Designing a minibinder against a Flavobacteriales restriction endonuclease

The target is a restriction endonuclease from Flavobacteriales, possibly a single domain of it: MIQTIENPETVKELLESIVTHLENRGYENIKADHPDYETPTKFIQQNDESELIPDVTARRNGSKYYFEIAQKTDKKDELVSKWKLLATMAHIKNSQFKVFVPHGSMQFTRRILKQNNIDAGVVSI

The starting binder is: EEELSEEEKLRKEMKRQKNIFEILLNQSKLEEEDEDFSLSEKELKDFIKYQIEKMIKLFAKYVFSQ

Structure prediction before any mutation:
Amino acid sequence: MIQTIENPETVKELLESIVTHLENRGYENIKADHPDYETPTKFIQQNDESELIPDVTARRNGSKYYFEIAQKTDKKDELVSKWKLLATMAHIKNSQFKVFVPHGSMQFTRRILKQNNIDAGVVSI
Amino acid sequence: EEELSEEEKLRKEMKRQKNIFEILLNQSKLEEEDEDFSLSEKELKDFIKYQIEKMIKLFAKYVFSQ
């Protein structure tokens, strides 16, 4: 059975849609955590040196923006930690953190954002 | 029944904020002043103040719940 957004071809199609969405809105220097794109700058966790890589980053009007693709997961604590990190970085940089929400993930995404008070824009895709 | 207590939720959030602080402090050590991915001295100072205020609020919440 094909898992949600774990199919490489489906992930690529979704990512192309997101990149087009951003380009149409004036974003430049778009990077993504996918082999066909330049990798976004990684964050390094200090306790074990593991890496946190934003799904997508881009620049607009001299500011760097952080984006994530919402996917349902049982690893909610890890997701919340990552999203809070990116939201904090966006706050420091006076930009925004936004979440792209594919079909079927909106309720999951809104629950995560509301229950954890994460400051994020939500973009339906 | 397996829901975390308010104290456990606060401790978890404090650990999360400490981890975020450590990650971003390491980012500032990359020594690339004009790089998008590093924090300037001003940004670091603003971040530290923001984190201190947040931790004070969390700690006050914990003490008040006792």

All structures and outcomes described here are predictions from a structural model, plausible but untested by experiment.

The first design changes the binder's S to K at position 38, L to F at position 39 and F to L at position 47. S38 makes a backbone hydrogen bond with the target's K93, while L39 rests on its M89 and F47 on its T88 and I92. The predicted verdict is an improved binder, and all three substitutions carry forward. K38 keeps the backbone bond, F39 spreads across M89, I92 and K93, and L47 retains only I92. The broader reach of the phenylalanine may help, though its share cannot be separated from the others.

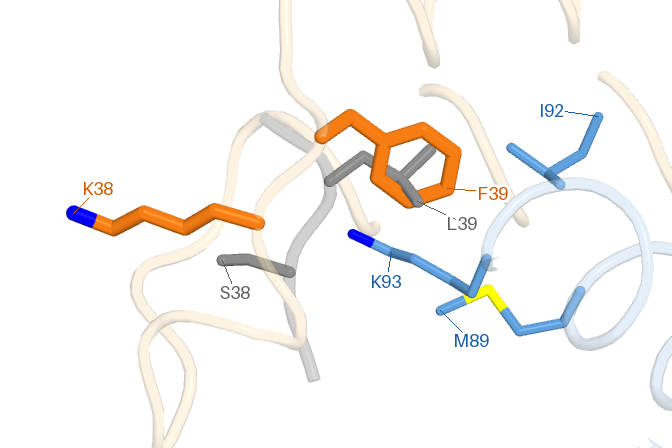
L to F at position 39 and S to K at position 38 near the target's M89, I92 and K93, with old side chains gray, new ones orange and target residues blue. The close-ups each come from a single predicted structure, whose polar contacts are dashed; the text follows the consensus of the predictions, so the two can differ.

Next come E to R at position 13, D to N at position 34 and D to E at position 46. E13 forms a salt bridge with the target's K84; D34 and D46 only graze its R59 and I92, respectively. The model marks this set as strongly affinity-reducing and cannot place the binder reliably. Facing a lysine with an arginine would replace attraction with repulsion, making position 13 the natural suspect.

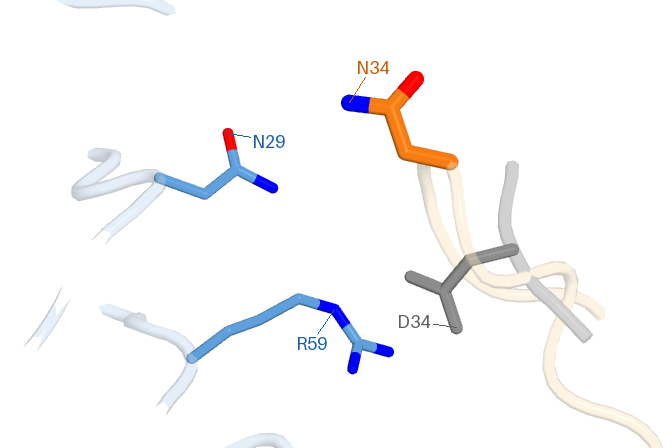
D to N at position 34 near the target's N29 and R59, with the variant overlaid on the earlier pose.

Now take E to I at position 22, E to V at position 33 and D to N at position 36. E22 brushes the target's Q46, E33 has no lasting contact, and D36 pairs with the target's R59 and makes a backbone hydrogen bond with its K93. Should the binder carry these substitutions, its affinity is expected to fall sharply. No dependable pose emerges. Asparagine has the shape of aspartate without the charge, so losing the R59 salt bridge is a plausible cause.

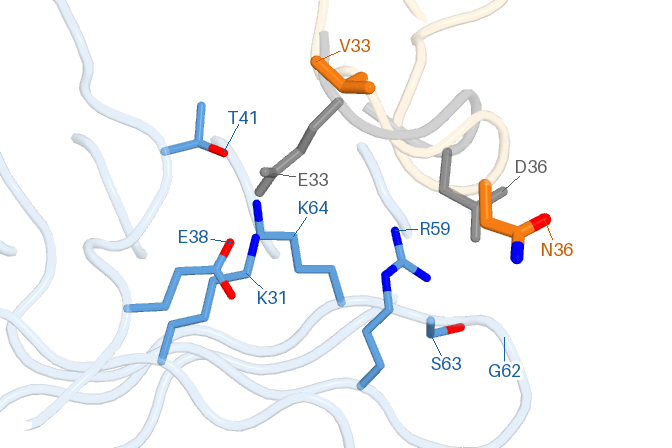
E to V at position 33 and D to N at position 36, overlaid on the earlier pose near target residues including T41, R59 and K64.

Another design combines N to L at position 26, E to D at position 32 and L to R at position 47. N26 lies against the target's Q46 and hydrogen-bonds to it, E32 skims its T41, and L47 sits on its I92. With these changes, predicted affinity decreases steeply, and the binding mode becomes uncertain. Leucine cannot make the side-chain hydrogen bond, and arginine brings charge to a hydrophobic contact; either could contribute.

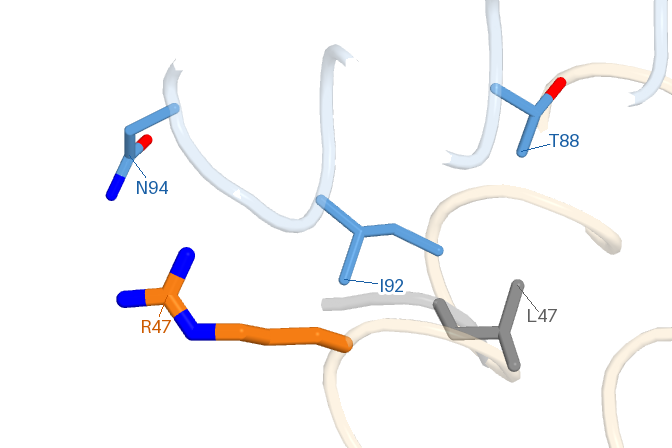
L to R at position 47 beside the target's T88, I92 and N94.

F to E at position 37 replaces a loop residue that leans on the target's T41, F43 and M89. The binder bearing it outperforms the best design so far in the prediction, and the glutamate stays. E37 hydrogen-bonds to T41 and lies along the target's K64 in a salt bridge. The binder's Y50 also reaches I92, while the hydrogen bonds from N26 to Q46 and D36 to K93 disappear. An acid apparently suits this polar edge better than an aromatic ring does.

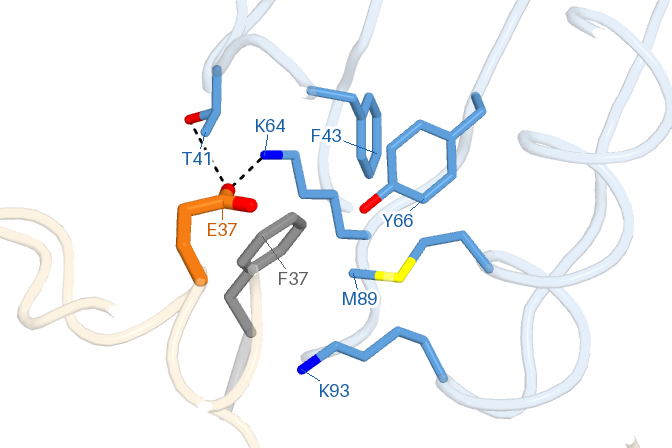
F to E at position 37 among the target's T41, F43, K64, Y66, M89 and K93.

In the second helix, consider E to G at position 43, L to D at position 47 and K to L at position 54. E43 lies across the target's I92 and K93, forming a salt bridge with the latter; L47 meets I92, and K54 just reaches T88. The computed verdict is a badly impaired binder. G43 and L54 make no stable contact, D47 puts a carboxylate against I92, and the binder's L24 slips off F43, L85 and T88. A lost ion pair, a mismatched charge and a helix-weakening glycine could all be involved.

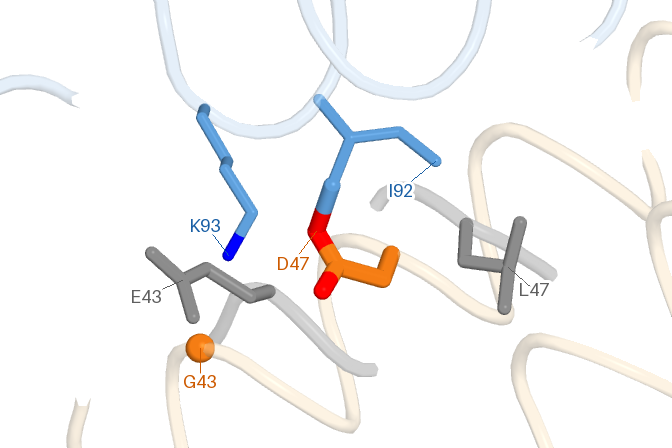
E to G at position 43 and L to D at position 47 opposite the target's I92 and K93.

The first helix then receives K to E at position 12, E to Y at position 13 and N to Y at position 26. K12 and E13 form salt bridges with the target's D77 and K84, respectively, and N26 touches its Q46. This combination is predicted to reduce affinity greatly. E12 now sits near the like-charged D77, and Y13 finds no regular partner. Y26 adds the target's I44 to its contacts, but that seems poor compensation for two broken salt bridges.

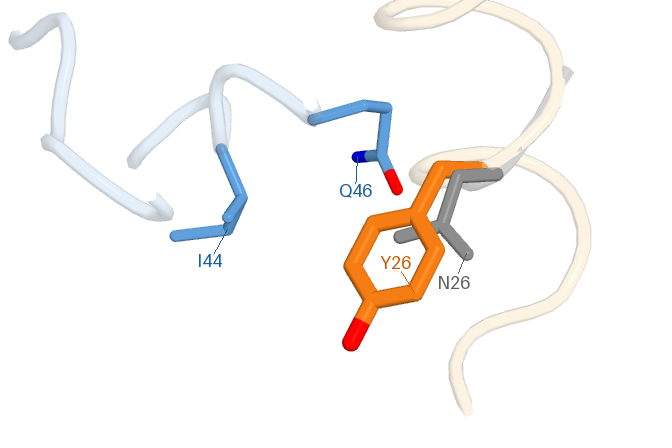
N to Y at position 26 next to the target's I44 and Q46.

The following design has K to Q at position 18, Q to A at position 27 and L to I at position 58. Of the old residues, only Q27 consistently touches the target, at F43. With all three in place, modelled affinity rises, and this becomes the best design so far. None of the new side chains holds a contact, so the interface does not explain the gain. An effect on the binder's own fold is possible, since alanine favors helices.

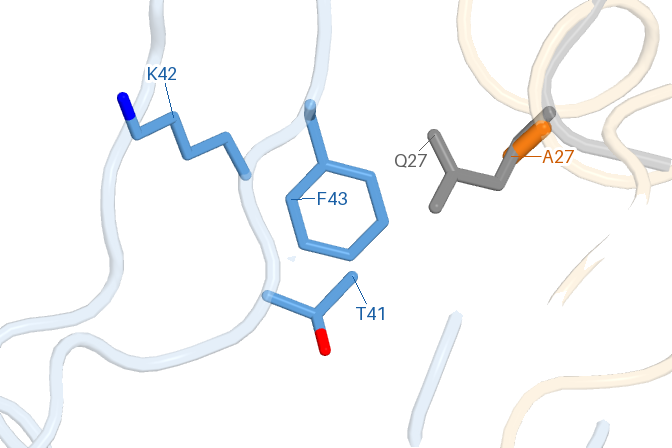
Q to A at position 27 near the target's T41, K42 and F43.

D to L at position 46 alters a residue at the very fringe of the target's I92. In this event, affinity is predicted to decrease. L46 does settle onto I92, and the binder's F39 gains I92 and K93, but Y50 loses I92, E22 loses Q46 and E37 loses its hydrogen bond to T41. The new hydrophobic contact seems to come at the expense of existing ones.

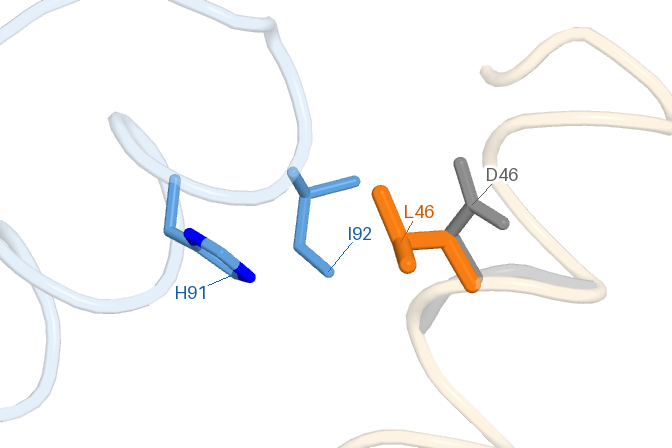
D to L at position 46 beside the target's H91 and I92.

D to L at position 46 also appears alongside E to D at position 22 and L to E at position 44. D46 again borders the target's I92, E22 rests against its Q46, and L44 has no regular partner. This binder is predicted to underperform the best design so far. D22 keeps Q46 and E44 stays clear of the target. Once more L46 meets I92 while Y50 lets go and the E37 bond to T41 vanishes, suggesting the same trade.

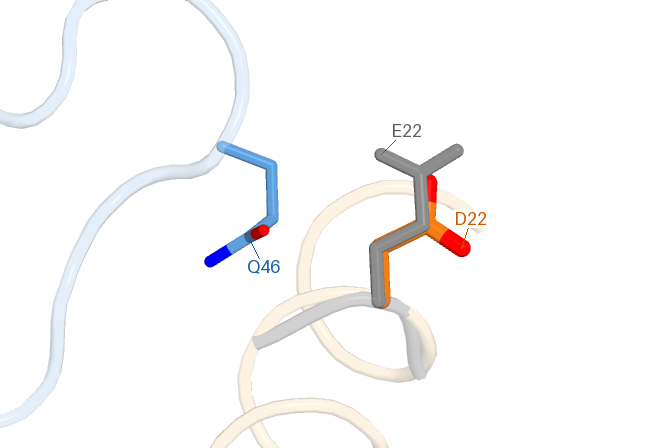
E to D at position 22 next to the target's Q46.

Next are K to L at position 12, I to R at position 23 and E to Q at position 43. K12 pairs with the target's D77, I23 nestles among its F43, Q45 and L85, and E43 contacts I92 and pairs with K93. The model's verdict is a severely impaired binder, with no trustworthy placement. Two salt-bridging charges are removed and a new charge enters a largely hydrophobic site, so there are several possible causes.

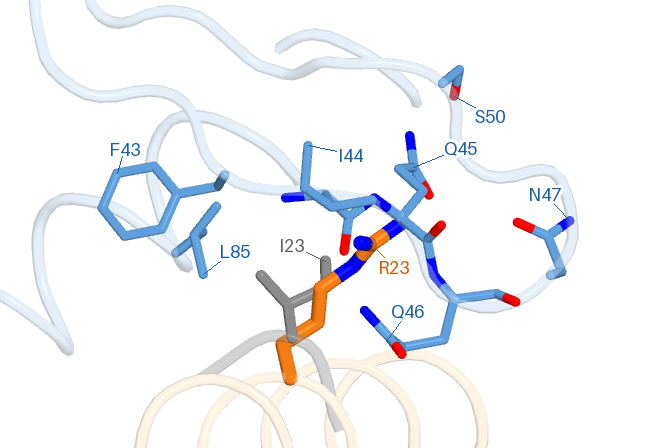
I to R at position 23, overlaid on the earlier pose among target residues including F43, Q45 and L85.

K to R at position 12, on its own, changes the binder's salt-bridge partner for the target's D77. It registers in the prediction as strongly affinity-reducing. R12 holds no persistent contact, and the binder's E22 and Y50 lose Q46 and I92, although A27 gains F43 and F39 gains K93. Positive charge alone is evidently insufficient; the longer arginine, with its flat head group, may not fit the geometry that lysine does.

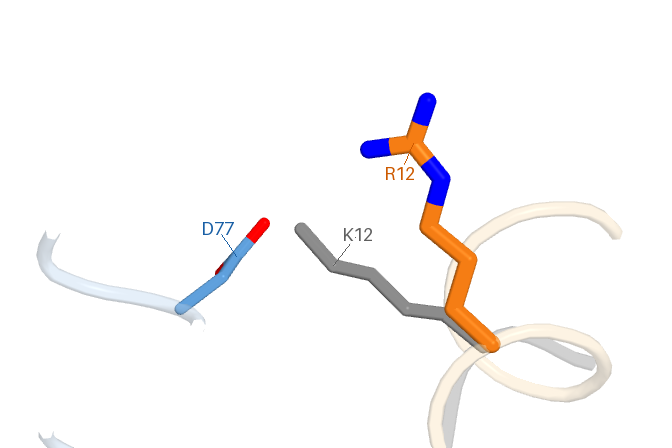
K to R at position 12 near the target's D77.

V to L at position 63 involves a residue near the binder's C terminus with no sustained target contact. Should the binder carry it, affinity is expected to fall. L63 also stays off the target, yet the binder's loop contacts shift: D36 moves from resting on R59 to K64, and E37 trades its hydrogen bond with T41 for one with Y66. Any effect is presumably indirect, and the contacts do not show how it arises.

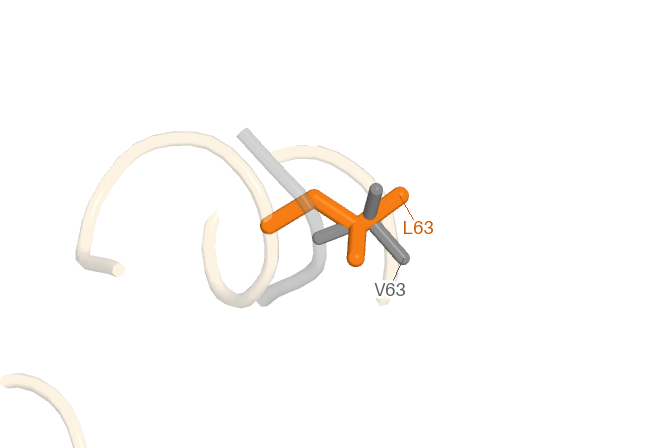
V to L at position 63, with no target residue near enough to draw.

A further design brings E to K at position 13, D to L at position 36 and Q to L at position 51. E13 and D36 form salt bridges with the target's K84 and R59, and Q51 grazes its T88. Here predicted affinity drops steeply, and the model settles on no clear pose. Both acids face basic residues, so reversing one and neutralizing the other probably costs two favorable pairings.

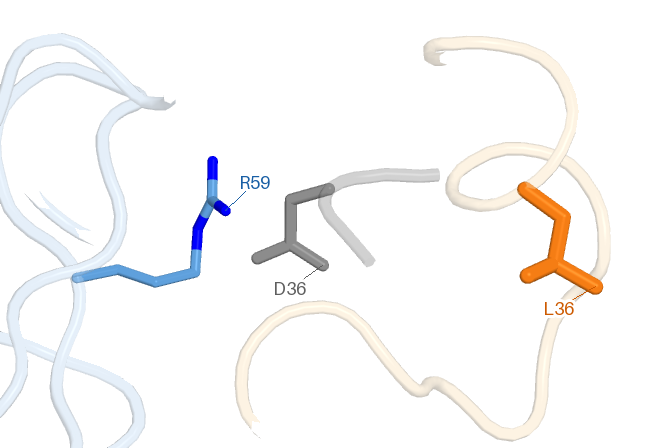
D to L at position 36 near the target's R59, with the variant overlaid on the earlier pose.

Consider now K to G at position 12, L to V at position 24 and E to S at position 43. K12 and E43 pair with the target's D77 and K93, while L24 sits among its F43, L85, T88 and M89. The binder bearing these is computed to fall far short of the best design so far, and its position is unresolved. Besides the missing charges, the shorter valine may underfill the hydrophobic center, and all three replacements are poorer helix formers.

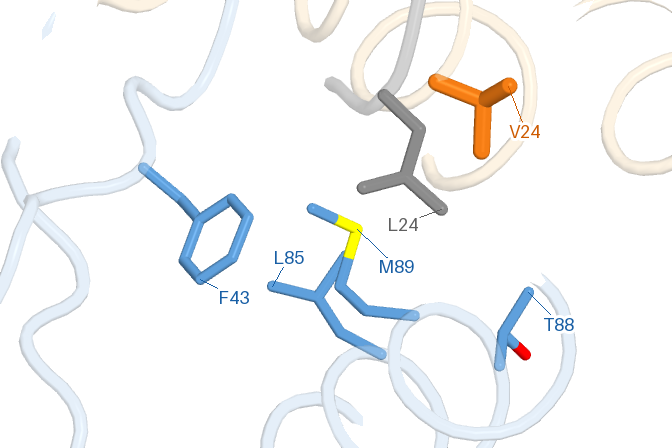
L to V at position 24, overlaid on the earlier pose among the target's F43, L85, T88 and M89.

Y to I at position 50 exchanges a ring that spans the target's T88, H91 and I92. The predicted verdict is a much weaker binder. I50 maintains none of these contacts, and the binder's I20, E22 and E37 lose contacts with T88, Q46 and T41, respectively. Hydrophobicity appears not to be enough here; the reach and flat face of tyrosine probably help seat the second helix.

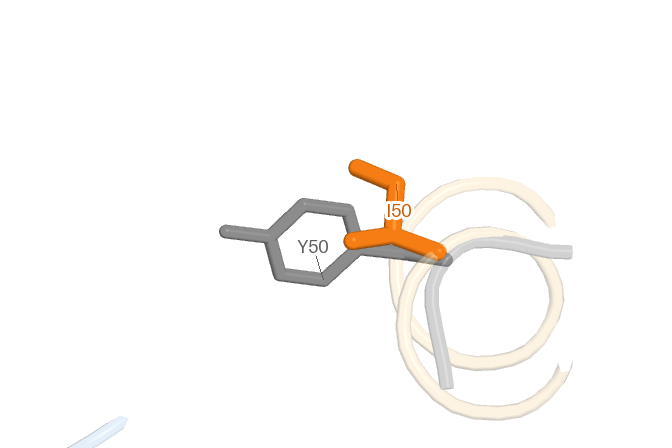
Y to I at position 50, with the old binder overlaid on the new pose and no target residue near enough to draw.

Then come I to L at position 23, E to D at position 37 and Q to E at position 51. I23 contacts the target's F43, Q45 and L85, E37 bonds with its T41 and K64, and Q51 brushes its T88. The model rates the set as strongly affinity-reducing. D37 keeps both bonds and adds Y66 and M89, and E51 remains marginal. L23, however, swaps F43 for I44, while the binder's L24 loses F43 and I20 loses T88. Disturbed central packing seems the likeliest explanation, though no substitution is isolated.

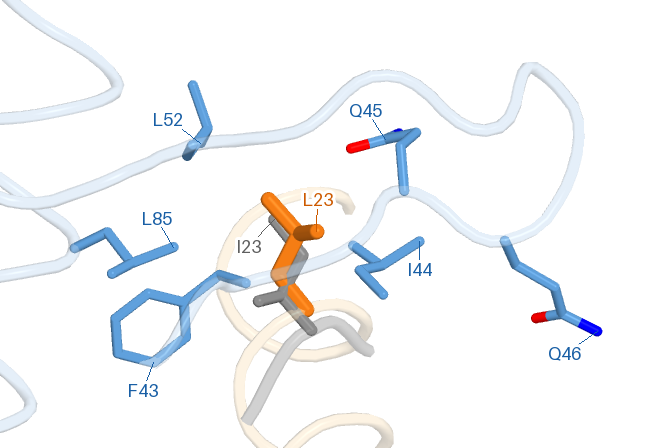
I to L at position 23 among target residues including F43, I44, Q45 and L85.

K to N at position 54 replaces a lysine that, in the best design so far, hydrogen-bonds to the target's T88. With asparagine there, affinity is predicted to fall. N54 makes no lasting contact, and the binder's Y50 loses I92, although I23 gains I44. The new side chain is probably too short to reach the threonine.

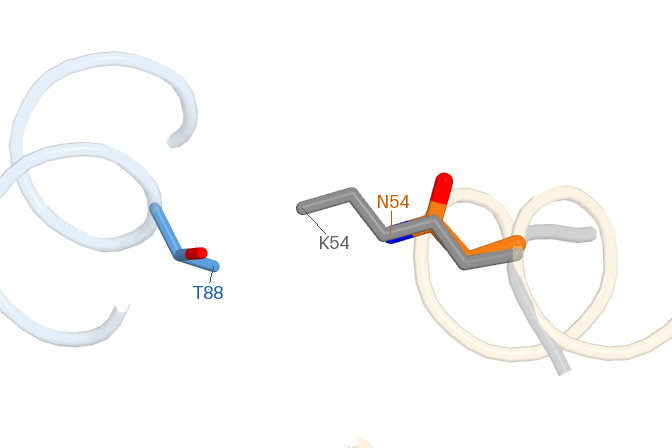
K to N at position 54 near the target's T88.

The best design overall carries Q18, A27, E37, K38, F39, L47 and I58, and is predicted to bind far better than the start, with a confidently modelled interface: EEELSEEEKLRKEMKRQQNIFEILLNASKLEEEDEDEKFSEKELKDLIKYQIEKMIKIFAKYVFSQ

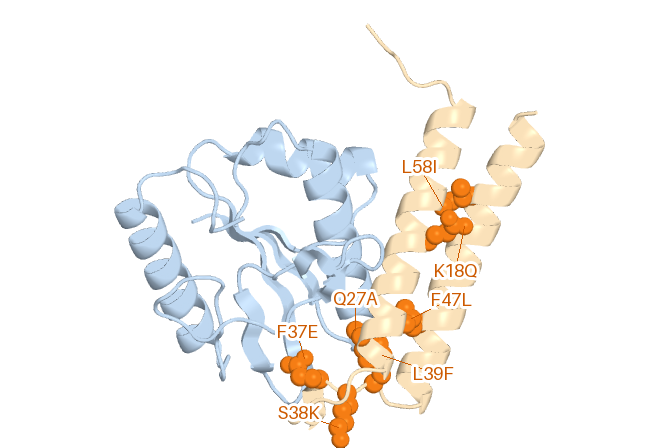
The whole final complex, with the target pale blue, the binder pale orange and side chains that differ from the start as orange spheres.

For this target, the predictions favor a hydrophobic center ringed by matched charges. The binder's I20, I23 and L24 cover the target's F43, L85, T88 and M89, with F39 also on M89, and L47 and Y50 cover I92. Position 50 prefers tyrosine to isoleucine. Designs that put charge at 23 or 47, or reshape 23 or 24, fare poorly, though always with other substitutions present.

Around that center, the model favors lysine specifically at binder position 12 for the target's D77, and acids at 13, 36, 37 and 43 for its K84, R59, K64 and K93. The case for glutamate at 37 rests on a single substitution, whereas 13, 36 and 43 are judged only from combinations. Position 54 suits a long hydrogen-bond donor for T88. The binder's R16, on D77, V80 and S81, and N19, on Q45, also support the interface but, like I20, are never varied.

The predictions argue against removing or reversing those charges, against leucine at position 46 despite its extra contact, and against assuming that a conservative substitution is harmless, even away from the interface.